The target is a ketoreductase (KR) domain-containing protein from Sordariomycetes.

Target sequence: MADFWTEEVIADQKRDLPILATKENTAGGTYIVTGANSGLGLEAAKHYVALGAAKVILAVRNLASGENAKAEIEAATSTSGIAEVWHLDLASYDSVKAFASKATEELERIDAVIENAGVALDRFVLAEGHESSVTINVYSTFLLGILLLPKLKESAVKFGTLPI

Starting minibinder sequence: MLDDFEIELEFERYREDDPKKSVFTITFRFGKFFMEIQFVFHPPNEEQRKALKRLLRKLARAFRLYFEAQ

The predicted pose of the binder on its target:
């Protein structure tokens, strides 16, 4: 047993299959992706646009980087008018609140929220005797989720059921 | 409708792209609607890794209580 923890964790995680995005379950939906200017976030955003999403919000701290990501998505998918760049600074609770308020007020629906909150060691600010602290980004990521949950729940009720 | 609501906590050590990373994923699902929160950490030692897991579990429980109150 070379890696007991990895095997145990994987076994404990398998309650449901990973969510597989298809054109059928994605088309017409609205998706919010944080950290969408690079990496996994950018690839997720491309995927949703390619599958026929009606709107994909690229939630990024740097707007210029977000516009570059939008252009890359549009080029890769040959589709324009779907990706939108919105400012989100996870180091600011006020920014998180403003983002969530705008999303709740302006979006017709939210089908999924994908939050990518990387905490690299070189950005890990240690506090107290453990030389470790939870960054504001961790708390802000949960705050964003909490603030968007009512809209996600409302959307699921309104758009997520089969015909009655 | 809310019968489809699920909360899943996943913890995976040693991701394929960086064996020193710890990845923790929280997924909230309502049928095809979902919220996925992923944290990628390079904790410097096992004590900090355990502390981060405890914190994330507490936050996930708080999130569930908030959802149930809505």
């Amino acid at each position: 047993m070379a890696d007991f923890w990895t095997e145990e964790v994987i076994a404990d995680q398998k309650r449901d299959l990973p969510i597989l995005a298809t054109k059928e379950n994605t088309a017409g939906g609205t998706y919010i992706v944080t950290g969408a200017n690079s990496g996994l976030g950018l690839e997720a955003a491309k995927h949703y646009v390619a599958l026929g999403a009606a709107k994909v919000i690229l939630a990024v701290r740097n707007l210029a980087s977000g516009e570059n990501a939008k252009a890359e998505i549009e080029a890769a998918t040959s589709t324009s008018g779907i990706a939108e760049v919105w400012h989100l600074d996870l180091a600011s609770y006020d920014s998180v609140k403003a983002f969530a308020s705008k999303a709740t007020e302006e979006l017709e629906r939210i089908d999924a929220v994908i939050e990518n909150a990387g905490v690299a060691l070189d950005r890990f600010v240690l506090a107290e005797g453990h030389e470790s602290s939870v960054t504001i980004n961790v708390y802000s990521t949960f705050l964003l989720g909490i603030l968007l949950l009512p809209k996600l729940k409302e959307s699921a009720v309104k758009f997520g059921t089969l015909p009655i | 409708m809310l019968d489809d609501f699920e909360i899943e906590l996943e913890f995976e050590r040693y991701r394929e792209d960086d064996p020193k990373k710890s990845v923790f994923t929280i997924t909230f699902r309502f049928g095809k609607f979902f919220m996925e929160i992923q944290f990628v950490f390079h904790p410097p030692n096992e004590e900090q890794r355990k502390a981060l897991k405890r914190l994330l579990r507490k936050l996930a429980r708080a999130f569930r209580l908030y959802f149930e109150a809505q």

Every structure here, and every gain, loss or tie in binding, is a computational estimate rather than a measurement.

Round 1. Does predicted binding get better or worse with the binder mutations F34H and Q48S? F34 lies in strand 3, hydrogen-bonding through its backbone to target D111 and V113 while contacting I19, A112 and I114. Q48, in the helix, grazes target L126.

Prediction: Most likely neither, so the starting design remains the reference, the best so far. H34 keeps the backbone bonds and target A112 but loses I19 and I114, and S48 makes no steady contact. The preserved strand pairing may explain the tolerance.

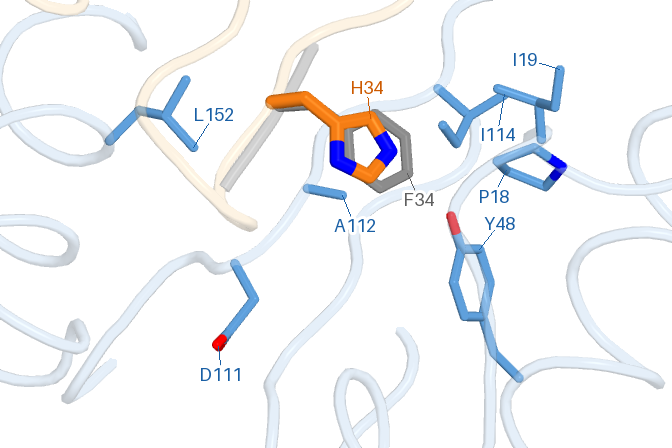
F34H near target I19, A112 and I114, with the old side chain gray, the new one orange and target residues blue. Dashes in these pictures mark polar contacts in a single prediction; the discussion ignores those that don't recur across predictions.

Round 2. Are F39I and A62I worth making? F39, in strand 3, rests against target A117, V138, T141 and F142. A62, in the helix, has no steady target contact.

Prediction: Probably, yes. A gain in binding is expected, and both mutations enter the reference. I39 retains only target T141, and I62 makes no steady contact either, so the contacts do not explain the gain. Isoleucine's preference for strands might contribute.

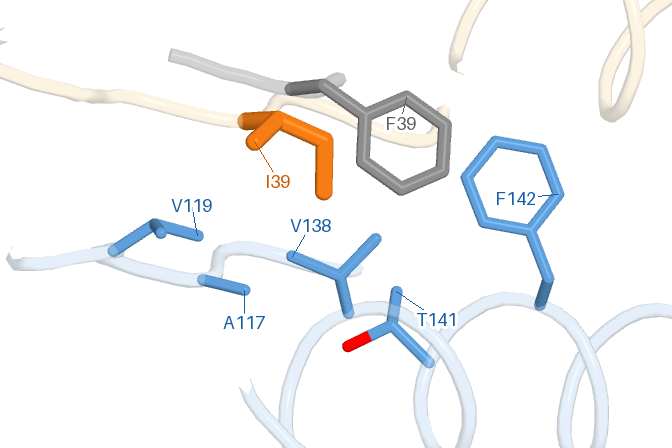
F39I beside target A117, V138, T141 and F142.

Round 3. What happens to predicted binding when the binder carries F33L and I39V? F33, at the start of strand 3, nestles among target I110, D111, L152, S155, A156, F159 and G160. I39 touches target T141.

Prediction: Binding probably deteriorates, and the reference stays. The binder shifts, L33 loses target I110, F159 and G160, and V39 only skims A117 and V119. Smaller hydrophobic side chains may fill these sites less well, though their effects cannot be separated.

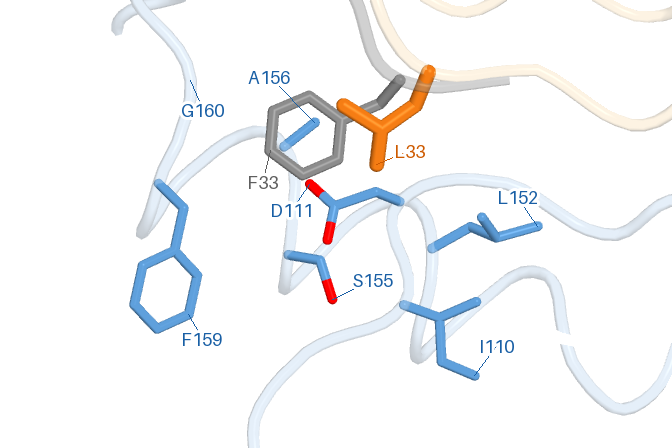
F33L among target I110, L152, A156 and F159.

Round 4. Is the F34A, Q70Y variant predicted to bind less well than the reference? Besides pairing with the target strand, F34 covers target P18, I19, A112 and I114. Q70, at the binder's end, contacts target K153.

Prediction: Yes, less well, so neither is kept. A34 retains only its backbone bonds, Y70 scarcely reaches target K153, and binder V40 loses its backbone bond to target A117. Since histidine was tolerated at 34, removing the ring altogether may be the cost, although Q70Y could share the blame.

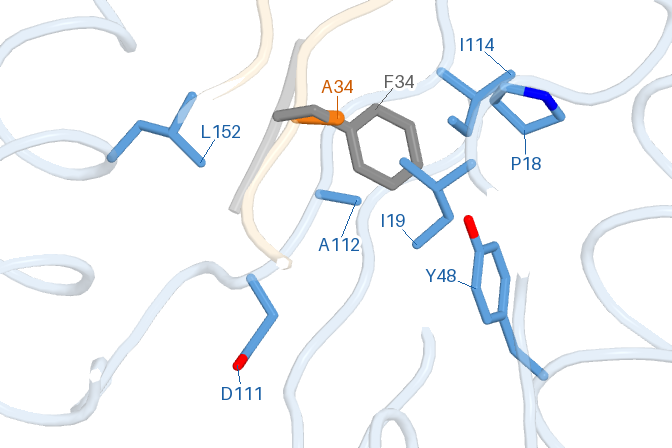
F34A near target P18, I19, A112 and I114.

Round 5. How should Q38P with L59M rank against the reference? Q38, in strand 3, forms backbone hydrogen bonds with target E115 and A117. L59, in the helix, leans on target Y139 and F142.

Prediction: Below the reference, which stands. The binder shifts and loses the backbone bonds to target E115 and A117, while M59 keeps only target F142. Proline has no amide hydrogen to donate and fits strands poorly, making it the likelier cause.

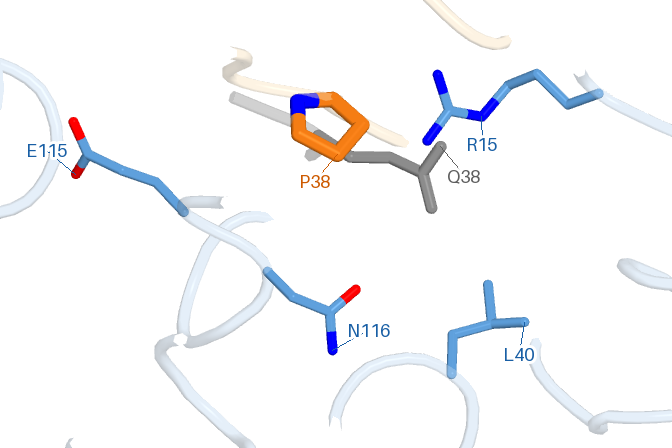
Q38P beside target R15, E115 and N116.

Round 6. Is predicted binding better or worse with R29Q, P44L, R57M and R61M? R29, in strand 2, contacts target I19, and the loop residue P44 contacts target L121. In the helix, R57 brushes target W5 and E7, while R61 has no steady partner.

Prediction: Most likely neither, and the reference is unchanged. Q29 only grazes target P18 and I19, and the other new residues make no steady contact. These positions appear peripheral, though new contacts, such as binder I26 with target F142, may offset losses.

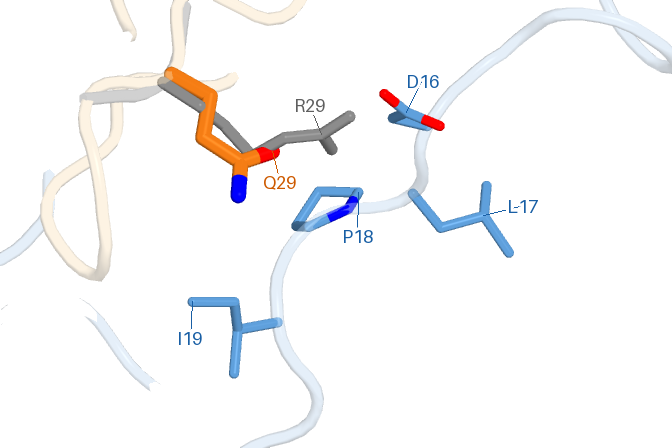
R29Q near target P18 and I19.

Round 7. Is it worth combining F11I, Q38W, A60F and R61M? F11, in strand 1, lightly touches target E8, and Q38 pairs with target E115 and A117. In the helix, A60 skims target F142 and R61 has no steady contact.

Prediction: Probably not; binding is expected to fall, and the set is dropped. W38 keeps the backbone bonds and adds target P18, L40, A44, I114 and N116. I11, F60 and M61 offer little contact. The binder shifts, and its R29 and F34 lose target I19. The bulky tryptophan may displace its neighbours: extra contacts need not mean a better fit.

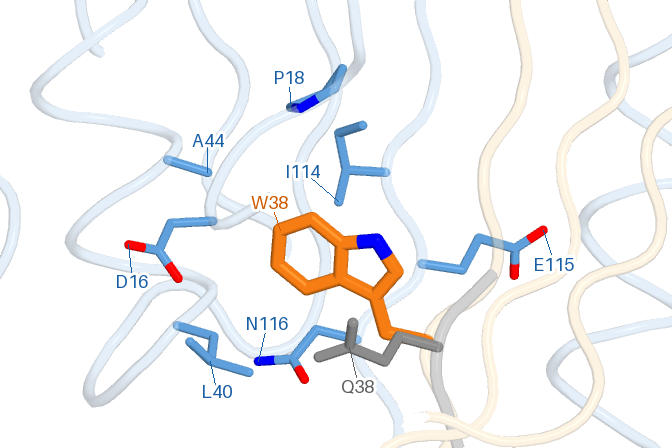
Q38W among target P18, L40, A44, I114 and N116.

Round 8. What do K58I, L59A, F63I and Q70E do to predicted binding? Along the helix, K58 has no steady partner, L59 meets target Y139 and F142, and F63 covers target G145, I146 and L149. Q70 contacts target K153.

Prediction: Binding probably deteriorates, leaving the reference in place. The binder shifts, with A59 losing target Y139 and I63 losing G145. I58 makes no steady contact, and E70 still meets target K153. A plausible reason is that smaller side chains cover the target's hydrophobic helix face less fully.

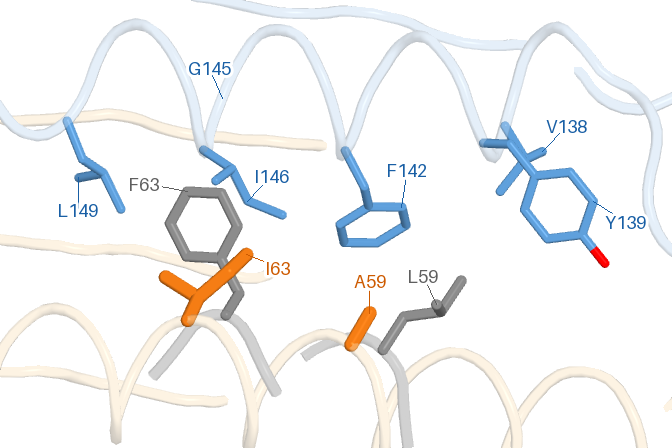
F63I and L59A facing target Y139, F142, G145 and I146.

Round 9. Would a variant with D3F, F30I, Q38N and L59M be expected to bind less well than the reference? D3, in the opening loop, has no steady contact, and F30, in strand 2, touches target A156. Q38 pairs with target E115 and A117, and L59 meets target Y139 and F142.

Prediction: No, it is expected to bind better, and all four join the reference. In a shifted pose, F3 reaches target A156 and G160, I30 adds K153, and M59 keeps F142. N38 preserves the backbone bonds and adds a hydrogen bond to target N116. That bond and the new hydrophobic cover are plausible contributors, but neither is tested alone.

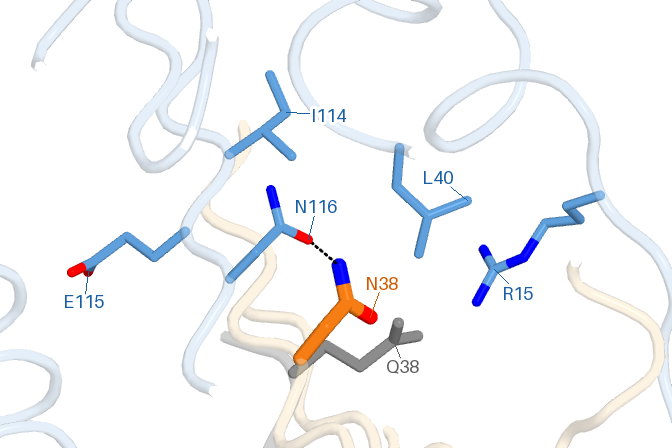
Q38N beside target E115 and N116.

Round 10. Where should F3I, F33N, I39S and Y66R together rank? F3 contacts target A156 and G160, F33 fills the site between target I110 and F159, and I39 now touches target V138. Y66, in the helix, lies against target I146, L149 and P150.

Prediction: Level with the reference, which is retained. The binder shifts, I3 meets target A156 and V157, S39 makes only glancing contact, and R66 keeps just I146. N33 hydrogen-bonds to the backbone of target I110 and L152. Leucine cannot make those side-chain bonds, which may explain why this variant fares better than round 3's.

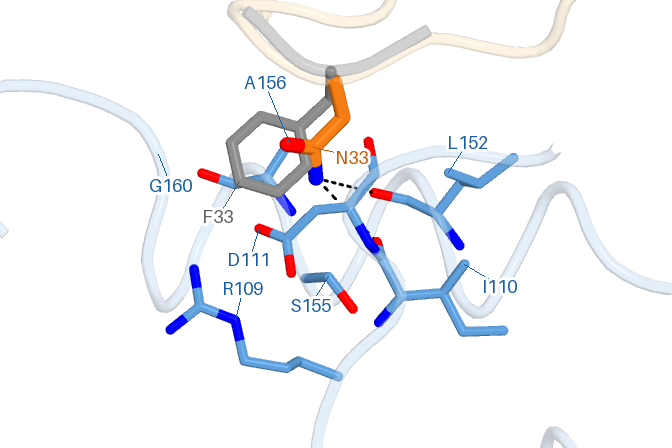
F33N near target I110, D111, L152 and A156.

Round 11. Does predicted binding get better or worse with F41D and F63L? F41, in strand 3, contacts target V119 and L121, and F63 sits against target G145 and I146.

Prediction: Much worse, most likely, and both are discarded. The model finds no reliable binding arrangement, so new contacts cannot be read. Placing a charge against hydrophobic residues could be costly, as could removing the ring at 63.

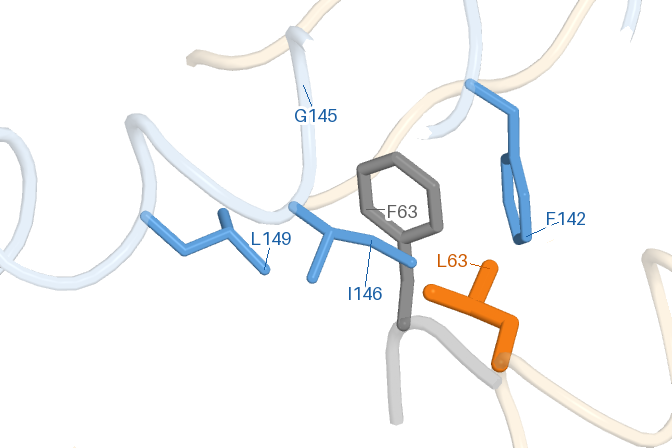
F63L with target F142, G145, I146 and L149.

Round 12. Are L9N, F34Y, M35A and F63Y worth making? L9, in strand 1, grazes target E8, V9 and I10, and F34 contacts target A112 and I114. M35, in strand 3, reaches target V113, G145, L148, L149 and L152, while F63 meets G145 and I146.

Prediction: Probably not; a large fall in binding is expected, so the reference holds. The binder shifts and N9 loses contact. Y34 adds target I19 and a hydrogen bond to Y48, and Y63 adds F142, but A35 only brushes V113 and L152. Emptying the hydrophobic space that methionine filled is a likely, though unisolated, cause.

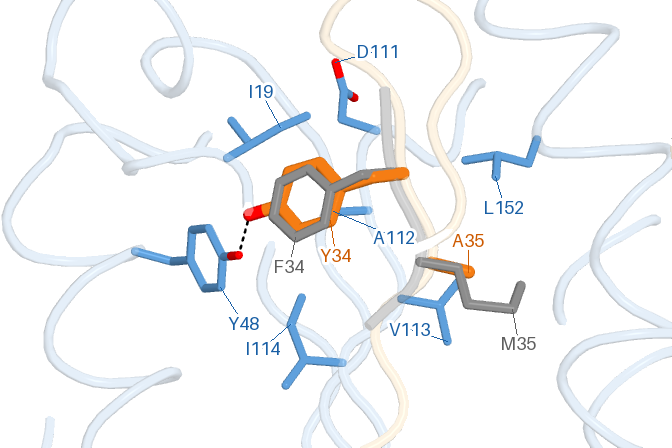
F34Y and M35A near target Y48, V113, I114 and L152.

Round 13. What happens to predicted binding with L9K and E47S? L9 lightly touches target E8, V9 and I10, and E47, in the helix, contacts target L126.

Prediction: Binding probably stays level, and neither is adopted. The binder shifts, and neither K9 nor S47 contacts the target steadily. Both positions seem marginal, which suggests that L9N was not the main problem in round 12.

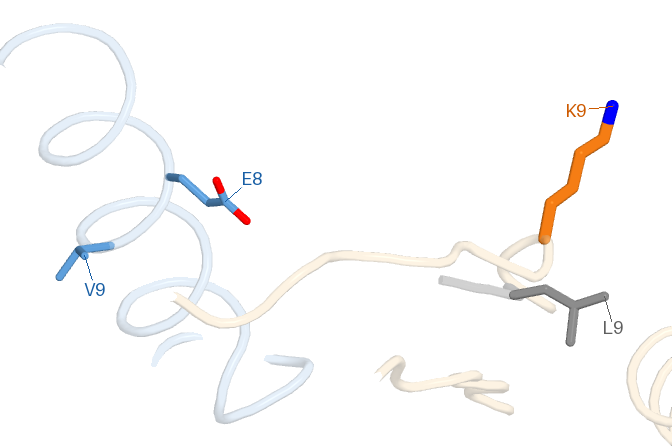
L9K near target E8 and V9.

Round 14. Is the L52Y, L56F variant predicted to bind less well than the reference? Both positions are in the helix, where L52 contacts target F124 and L56 only skims target F142.

Prediction: No, it is predicted to bind far better, and it becomes the reference. Y52 settles against target V138, and F56 makes steady contact with F142. Binder F5 also gains target L149, and binder K53 forms a salt bridge with target E8. The larger rings probably fill the space between the binder and target helices more snugly, with the credit going to the pair.

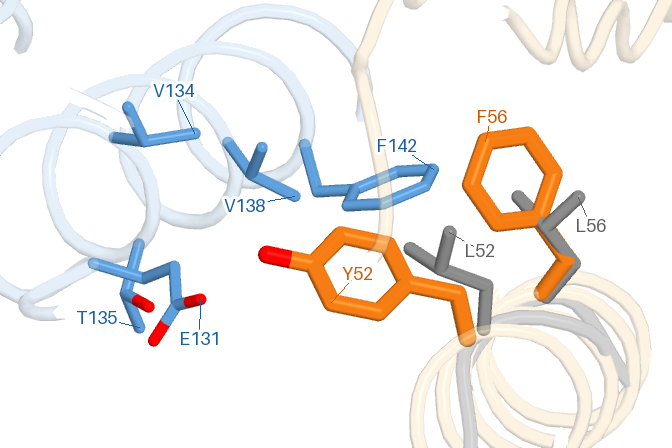
L52Y and L56F near target V138 and F142, with the old binder laid onto the new pose.

Round 15. How should F34Y with F56Y rank? F34 contacts target A112 and I114, and F56 rests on target F142.

Prediction: Below the reference, so both phenylalanines stay. Y34 again gains target I19 and a hydrogen bond to Y48, and Y56 keeps F142. However, the binder shifts, and its F11 and K53 lose target E8. Either hydroxyl may be awkward to accommodate, but the contacts do not settle which.

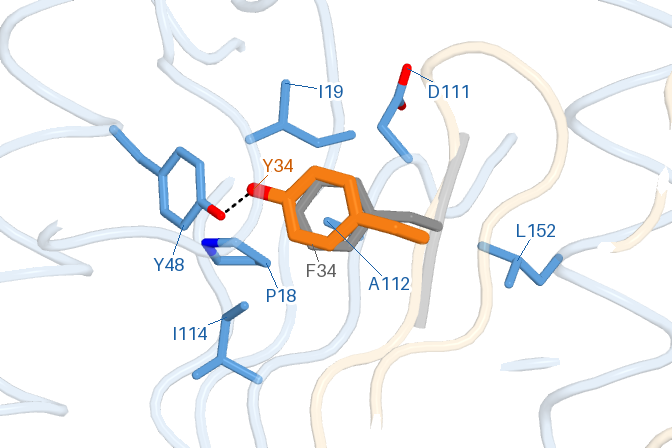
F34Y near target I19, Y48, A112 and I114.

Round 16. Is predicted binding better or worse with Y66F and E68D? In the helix, Y66 lies against target I146, L149 and P150, while E68 has no steady contact.

Prediction: Most likely neither, and the reference stays. F66 keeps the same partners, and D68 still makes no steady contact. The hydroxyl at 66 appears dispensable.

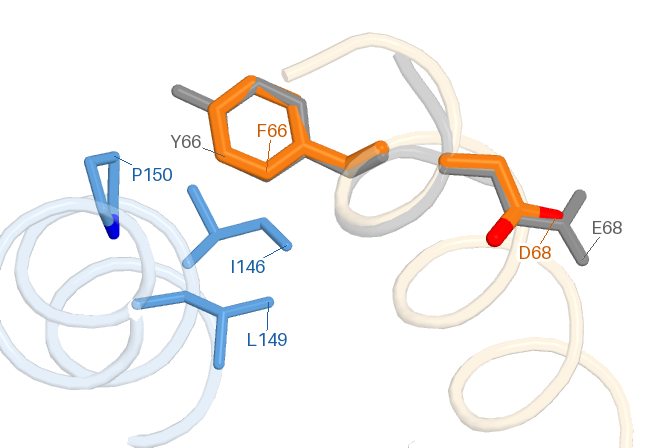
Y66F and E68D, shown with target I146, L149 and P150.

Round 17. Are Y14F and H42P worth making? Y14, in strand 1, brushes target A11, and H42, in the loop after strand 3, has no steady contact.

Prediction: Not for binding; no change is expected, and neither is kept. F14 makes no steady contact, and P42 grazes target V119. Unlike P38, this proline lies outside the paired strand, which may explain its tolerance. The binder shifts and loses its K53 salt bridge to target E8, suggesting that the bridge is not essential.

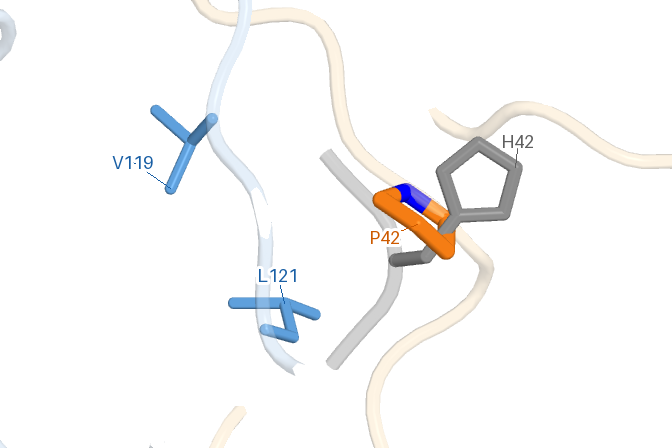
H42P near target V119 and L121, with the old binder laid onto the new pose.

The best design overall comes from round 14 and carries D3F, F30I, Q38N, F39I, L52Y, L56F, L59M and A62I. It is predicted to bind far better than the start, with a confidently modelled interface.

Final sequence: MLFDFEIELEFERYREDDPKKSVFTITFRIGKFFMEINIVFHPPNEEQRKAYKRLFRKMARIFRLYFEAQ

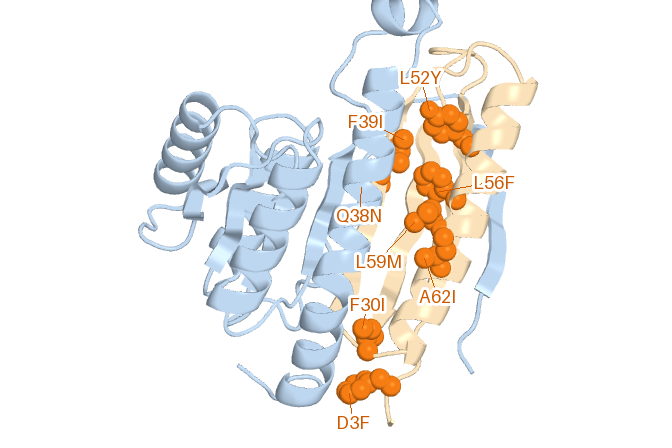
The whole final complex, with the target pale blue, the binder pale orange and side chains that differ from the start as orange spheres.

What does this target want from a binder? The predictions favor a strand whose positions 34, 36, 38 and 40 pair with the target backbone from D111 to A117. Along it, they favor phenylalanine at 34, a long hydrophobic residue at 35, and a compact polar one at 38 that can reach target N116. Position 33 takes phenylalanine, although asparagine is tolerated in one combination.

They also favor broad hydrophobic cover of the target helix from V138 to A156. Binder Y52, F56, M59 and F63 supply this around target V138 and F142, and binder F3 and I30 meet target A156. Binder positions 9, 14, 42, 47 and 68 appear forgiving.

The changes to avoid, each seen only alongside other mutations, are proline or tryptophan at 38, alanine at 34, 35 or 59, tyrosine at 34 or 56, aspartate at 41, and isoleucine, leucine or tyrosine at 63.